User: The target is a DUF7668 domain-containing protein from Capnocytophaga, possibly just one domain, and the binder is a 69-residue minibinder.

Target: MDLHINDFKPLIEELVSNISSNNYNAILEKDQYGRTNIEDIKRIVSEYNHTITVLPNNAFKEASVYYIEKVKRLDIYIPLWTIEEGRSDLVLFLSGYIINCVPKIEINDLLVY

Starting binder: MAKEYPEAIVTYEEFEELMKEIREEGLKAKIEPAIKDGEDYARVRYYDKNGNPLGVAYYPGRPVKVNEQ

The two are predicted to dock like this:
Amino acid sequence: MDLHINDFKPLIEELVSNISSNNYNAILEKDQYGRTNIEDIKRIVSEYNHTITVLPNNAFKEASVYYIEKVKRLDIYIPLWTIEEGRSDLVLFLSGYIINCVPKIEINDLLVY
Amino acid sequence: MAKEYPEAIVTYEEFEELMKEIREEGLKAKIEPAIKDGEDYARVRYYDKNGNPLGVAYYPGRPVKVNEQ
């Protein structure tokens, strides 16, 4: 059974909005850090030193998405945008999965390309 | 000039450990689709902080299309 990125788009948009507004507690409340933590994500964002925005309408066209059969999850790599750059070198790496008919996402990493 | 660096097919579990190390050390990485021996993989190229290549890993993953609308 294939998962579709569309099942996770609103969650991803909300997650990026929370990152862009420094609302790291909202991410914790939604249990979306996965194997990461607030300190690592804050550090990477701070060290990048540019102003992350919400995802533009076309952002998902730039995503790379892989279905991982062994764990029944999507690996989602979506670039972030900043005011200073437009499309940035930051790439948000997420897992998307469904538990009890509820879509969920979690952060695997925040990469610098 | 040709560069020599490790290149390996990894399990998803090994990939997860690689990505943890990449995150902890502040390294750079790039992901792209790849076909190796007729099978779909995600190819992870990873680099030091200065952009020098350190290695390549292939983990099993089938690229999927994002809906156009």

Where is the site?

Reply: It spans target strands carrying Tyr66, Asp75, Tyr77 and Phe93, the chain end at Tyr113, and neighboring helices. Nothing here is measured: all structures and binding effects are model predictions.

User: What does mutating binder lysine 20 to arginine and aspartate 37 to glutamate do to binding?

Reply: Predicted binding is essentially unchanged, so the starting binder remains the current lead. Both mutations preserve charge. Lys20 only grazes target Arg35, Arg20 sits near that like charge, and position 37 has no lasting contact either way.

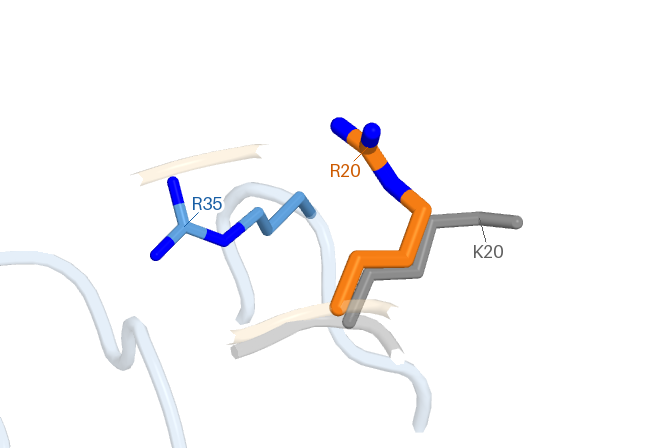
Lysine 20 to arginine near target Arg35, with the old side chain gray, the new one orange and target residues blue. Each close-up shows one of several predicted models, with close polar atoms joined by dashes; the text follows the consensus of the predictions, so the two can differ.

User: Does arginine 62 to tyrosine strengthen the hold?

Reply: No, predicted binding weakens. Tyrosine keeps the backbone hydrogen bond to target Tyr67, but loses arginine's packing there and its salt bridge to target Asp2, which probably explains the drop.

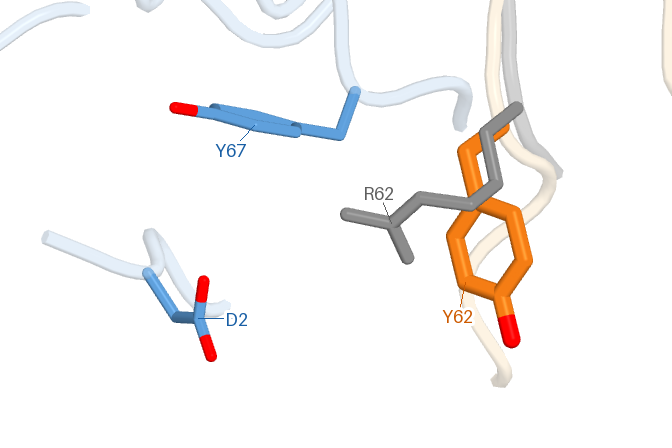
Arginine 62 to tyrosine, with target Asp2 and Tyr67.

User: Can I order lysine 28 to valine with isoleucine 31 to serine without losing binding?

Reply: No, expect a large drop, with no reliable pose predicted. Lys28 is peripheral, but Ile31 rests against target Tyr66 and Tyr77. Small, polar serine probably cannot replace that hydrophobic contact, though neither mutation is tested alone.

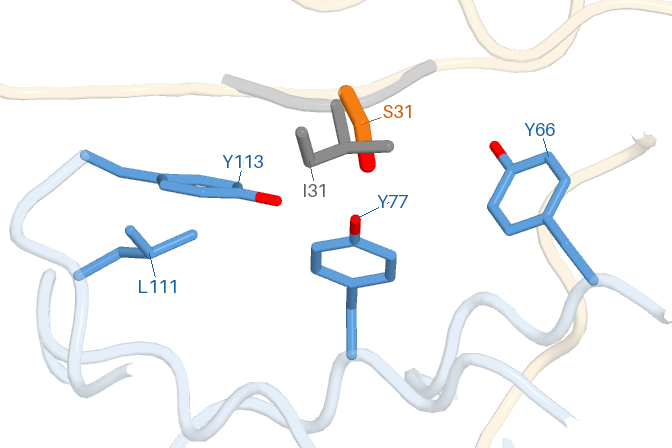
Isoleucine 31 to serine, overlaid on the earlier pose, with target Tyr66, Tyr77, Leu111 and Tyr113.

User: Should I prioritize alanine 29 to glutamate with valine 64 to alanine?

Reply: No, predicted binding falls sharply, and no trustworthy pose emerges. Ala29 brushes target Val112 and Tyr113, while Val64 packs and pairs backbones with target Val65. Adding charge at 29 or trimming 64 could be responsible.

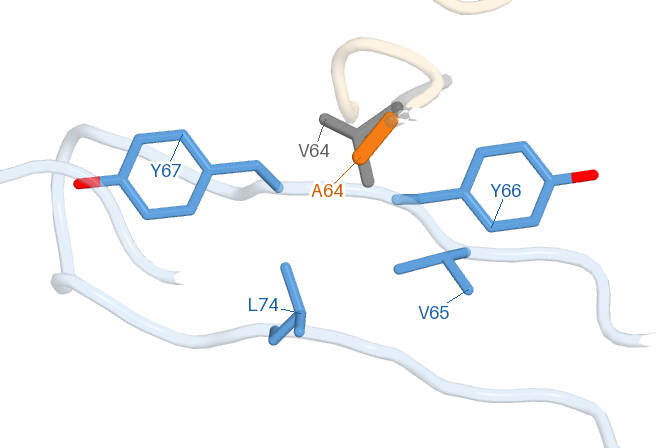
Valine 64 to alanine, with target Val65, Tyr66, Tyr67 and Leu74.

User: What follows from lysine 28 to tyrosine with proline 33 to leucine?

Reply: Predicted binding becomes much weaker, without a dependable pose. Lys28 only skims target Val112 and Tyr113, and Pro33 target Tyr66, so contacts hardly explain it.

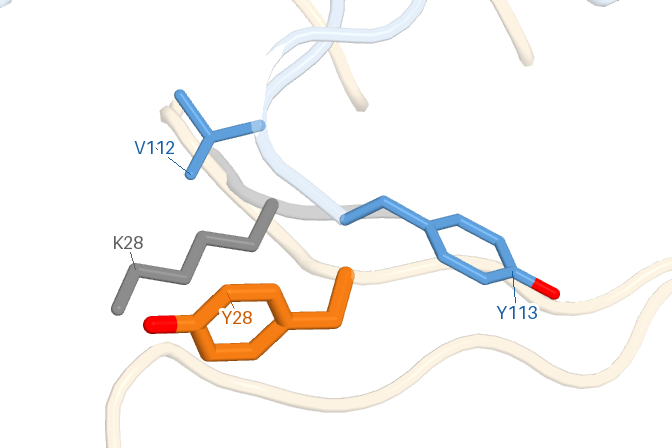
Lysine 28 to tyrosine, with target Val112 and Tyr113.

User: Does glutamate 68 to tryptophan tighten binding?

Reply: Yes, predicted binding strengthens, and this design becomes the current lead. Glutamate scarcely reaches target Lys61. Tryptophan lies against target Ile5, Lys9, Phe60 and Ala63 and hydrogen-bonds to Phe60's backbone, so its broad ring appears to fill an underused, largely hydrophobic patch. Binder Asn67 and Gln69 also gain backbone hydrogen bonds to target Asn6.

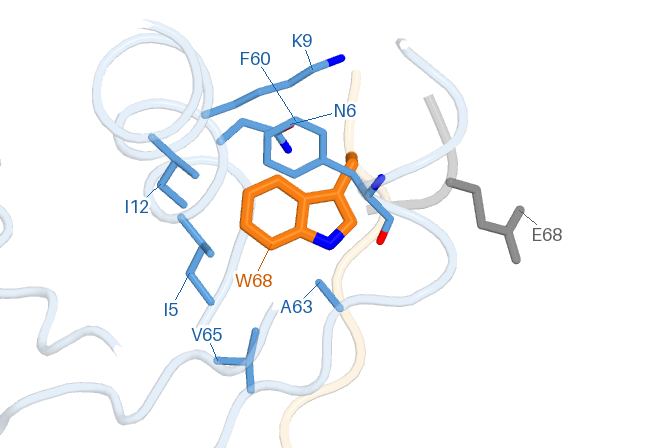
Glutamate 68 to tryptophan, with the old binder overlaid on the new pose, near target Ile5, Lys9, Phe60 and Ala63.

User: Is lysine 30 to tyrosine with alanine 42 to glycine safe to order?

Reply: No, binding likely drops steeply. Tyr30 improves on lysine's faint contact with target Tyr113, but Gly42 gives up alanine's packing against target Tyr66. Binder Ala29 also loses its backbone hydrogen bond to target Val112. Glycine's flexibility may destabilize its strand.

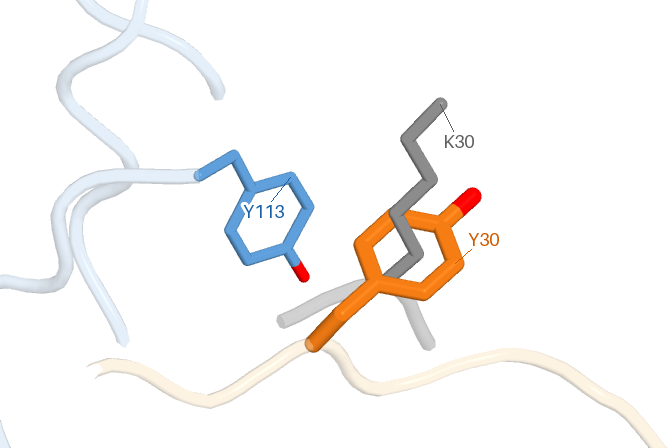
Lysine 30 to tyrosine, with target Tyr113.

User: Does alanine 42 to tyrosine with tyrosine 59 to proline deserve priority?

Reply: No, predicted binding falls. Tyr42 keeps contact with target Tyr66 and takes over Tyr59's hydrogen bonds to target Asp75 and Tyr77. Pro59 loses those and the packing against target Ile68. Lacking a backbone amide hydrogen, it may also disrupt its strand.

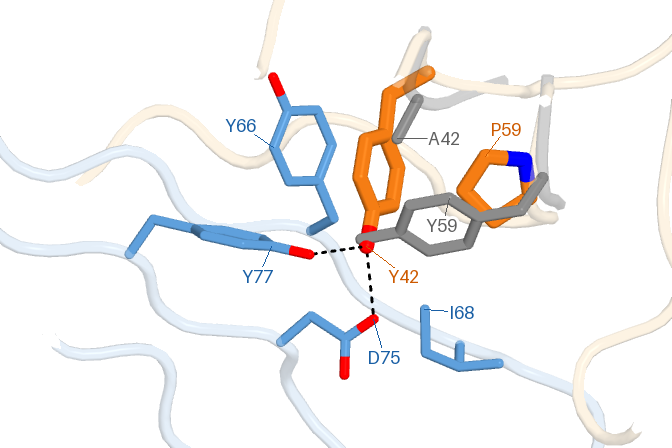
Alanine 42 to tyrosine and tyrosine 59 to proline, with target Tyr66, Ile68, Asp75 and Tyr77.

User: How does arginine 23 to tyrosine with glutamate 32 to proline affect binding?

Reply: Predicted binding barely moves, so the current lead stays. Position 23 trades a salt bridge to target Asp109 and likely repulsion from target Arg43 for a hydrogen bond to target Asp40. Position 32 gains a backbone hydrogen bond to target Tyr66, while binder Tyr12 loses its bond to target Asp75. These changes may cancel.

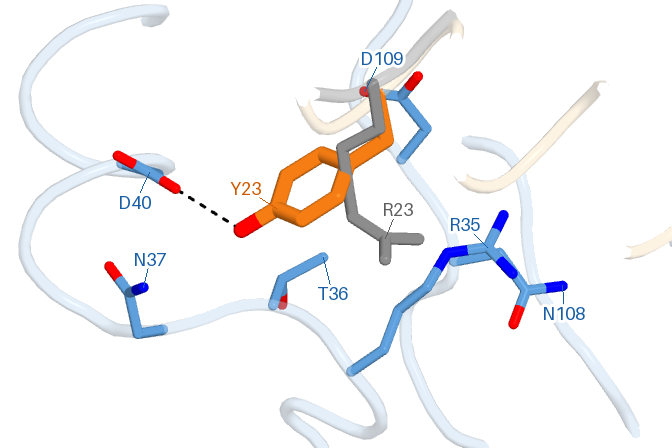
Arginine 23 to tyrosine, with the old binder overlaid on the new pose, near target Arg35, Thr36, Asp40 and Asp109.

User: Does phenylalanine 15 to tryptophan with proline 33 to tyrosine strengthen the grip?

Reply: No, predicted binding weakens. The pose shifts, with position 15 leaving target Phe93 for target Tyr66, and position 33 losing its contact with Tyr66. The larger rings may not fit the original arrangement.

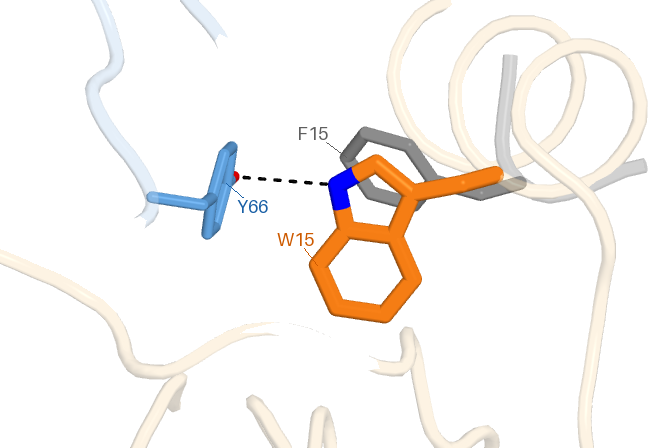
Phenylalanine 15 to tryptophan, with the old binder overlaid on the new pose, near target Tyr66.

User: Can I safely order glutamate 16 to leucine with tyrosine 59 to histidine?

Reply: Yes, binding is expected to improve, and both join the current lead. Leu16 keeps packing against target Arg35 and adds target Phe93, while binder Glu17 takes over the Arg35 salt bridge. His59 loses tyrosine's hydrogen bonds and only brushes target Ile68 and Asp75. Leucine's hydrophobic contact is a plausible source of the gain, but is not isolated.

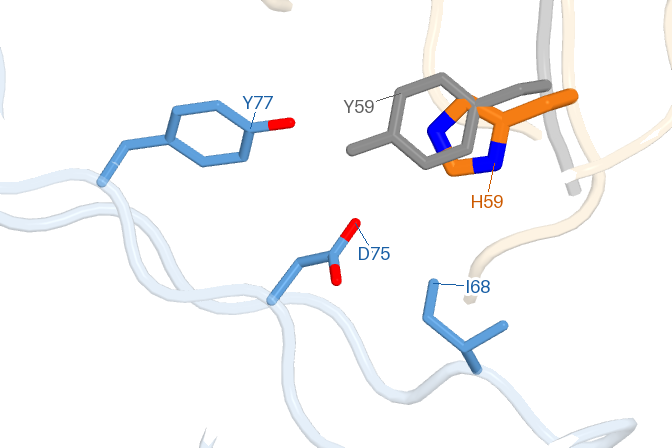
Tyrosine 59 to histidine, with target Ile68, Asp75 and Tyr77.

User: Should I favor tyrosine 12 to isoleucine with proline 63 to arginine?

Reply: No, predicted binding declines. Ile12 loses tyrosine's packing against target Ile68, Val71 and Asp75, and its hydrogen bond to Asp75. That probably outweighs Arg63, which keeps contact with target Tyr66 and adds a hydrogen bond to target Ser64.

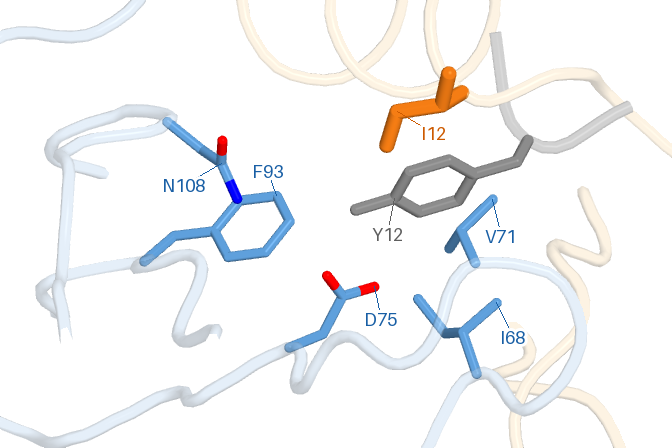
Tyrosine 12 to isoleucine, with target Ile68, Val71, Asp75 and Phe93.

User: What is the consequence of arginine 23 to glutamate with alanine 42 to valine?

Reply: Predicted binding becomes stronger, making this design the current lead. Glu23 turns a like-charge pairing with target Arg43 into a salt bridge and packs against target Ile44 and Leu111, although it loses the bridge to target Asp109 and sits near that acid and target Glu47. Val42 retains alanine's contact with target Tyr66, and its branched side chain suits a strand. Either mutation could contribute.

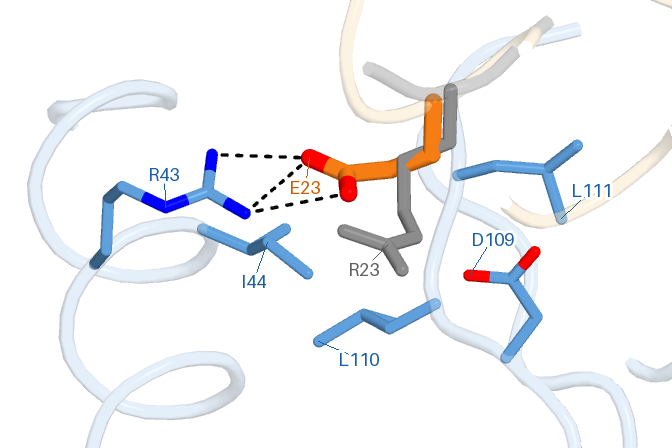
Arginine 23 to glutamate, with target Arg43, Ile44, Asp109 and Leu111.

User: Does leucine 16 to lysine with proline 33 to aspartate improve the hold?

Reply: No, predicted binding is far weaker. The pose shifts, position 16 loses target Arg35, Phe93 and Asn108, and position 33 loses target Tyr66. Both mutations put charge into packed spots, and lysine may be repelled by Arg35.

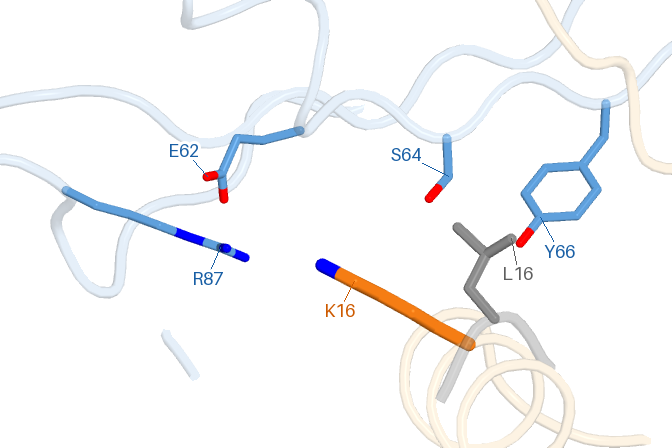
Leucine 16 to lysine, with the old binder overlaid on the new pose, near target Glu62, Ser64, Tyr66 and Arg87.

User: Can I order glutamate 32 to alanine with proline 33 to isoleucine without worry?

Reply: No, expect a large loss. Position 32 still grazes target Tyr66 and position 33 still packs there, so contacts offer no explanation. Proline may help shape the binder's backbone.

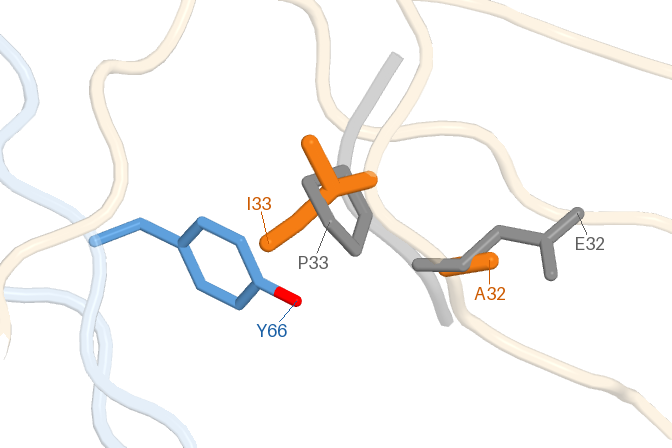
Proline 33 to isoleucine and glutamate 32 to alanine, with target Tyr66.

User: Is valine 66 to isoleucine with glutamine 69 to histidine a priority?

Reply: No, predicted binding falls. Ile66 keeps valine's contacts with target Ile5 and Val65. Position 69 still touches target Asn6, but loses its backbone hydrogen bonds to Asn6 and target Lys9, perhaps loosening the binder's tail.

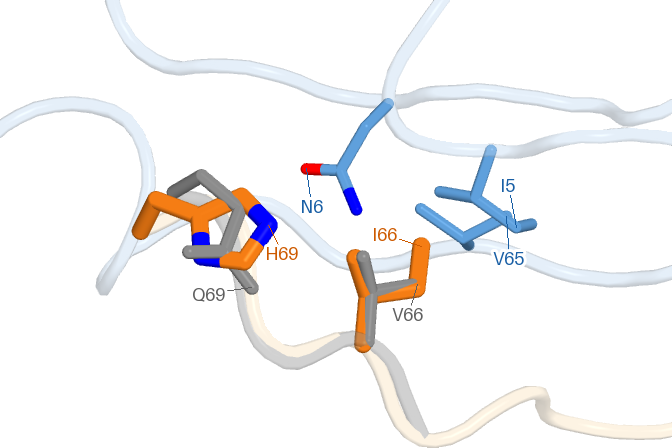
Glutamine 69 to histidine and valine 66 to isoleucine, with target Ile5, Asn6 and Val65.

User: What does lysine 20 to proline do?

Reply: Predicted binding becomes much weaker. The backbone hydrogen bond to target Asp109 disappears, as do binder Glu17's salt bridge to target Arg35 and binder Met19's packing against target Phe93. Since arginine appears tolerated here, proline probably distorts the helix.

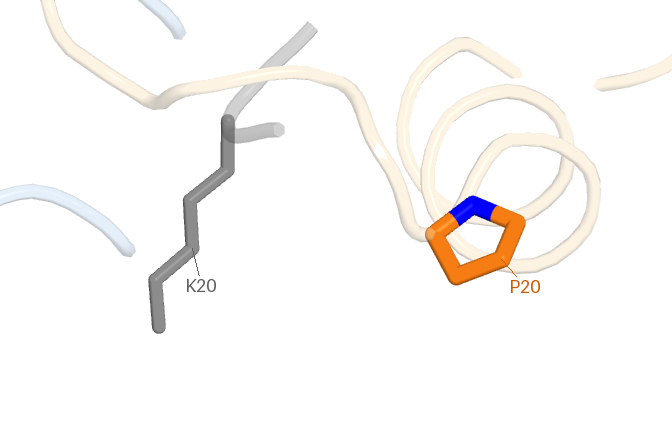
Lysine 20 to proline, with the old binder overlaid on the new pose and no target residue close enough to draw.

User: Which design is best overall?

Reply: The current lead, carrying Leu16, Glu23, Val42, His59 and Trp68. It is predicted to bind far better than the start, with a confidently modelled interface.

Final binder: MAKEYPEAIVTYEEFLELMKEIEEEGLKAKIEPAIKDGEDYVRVRYYDKNGNPLGVAYHPGRPVKVNWQ

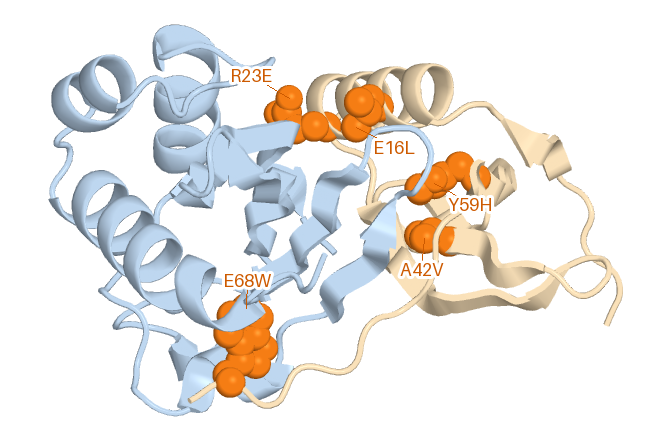
The final complex, with the target pale blue, the binder pale orange and mutated side chains as orange spheres.

User: What does this target want from a binder?

Reply: The predictions favor hydrophobic packing with well-placed polar contacts. On the binder's helix, that means Tyr12 reaching target Asp75, nonpolar Phe15, Leu16 and Met19 around target Phe93, and acidic Glu17 and Glu23 facing target Arg35 and Arg43. On its strands, compact, nonpolar Ile31, Pro33 and Val42 cover target Tyr66. In its tail, Arg62 and Val64 pair backbones with target Tyr67 and Val65, and a large aromatic at 68 fills the patch by target Phe60.

The predictions argue against proline at 20 and tyrosine at 62. Less certainly, since these mutations come in pairs, they disfavor shrinking binder residues 12, 31, 42 or 64, placing lysine at 16 or proline at 59, and replacing Pro33.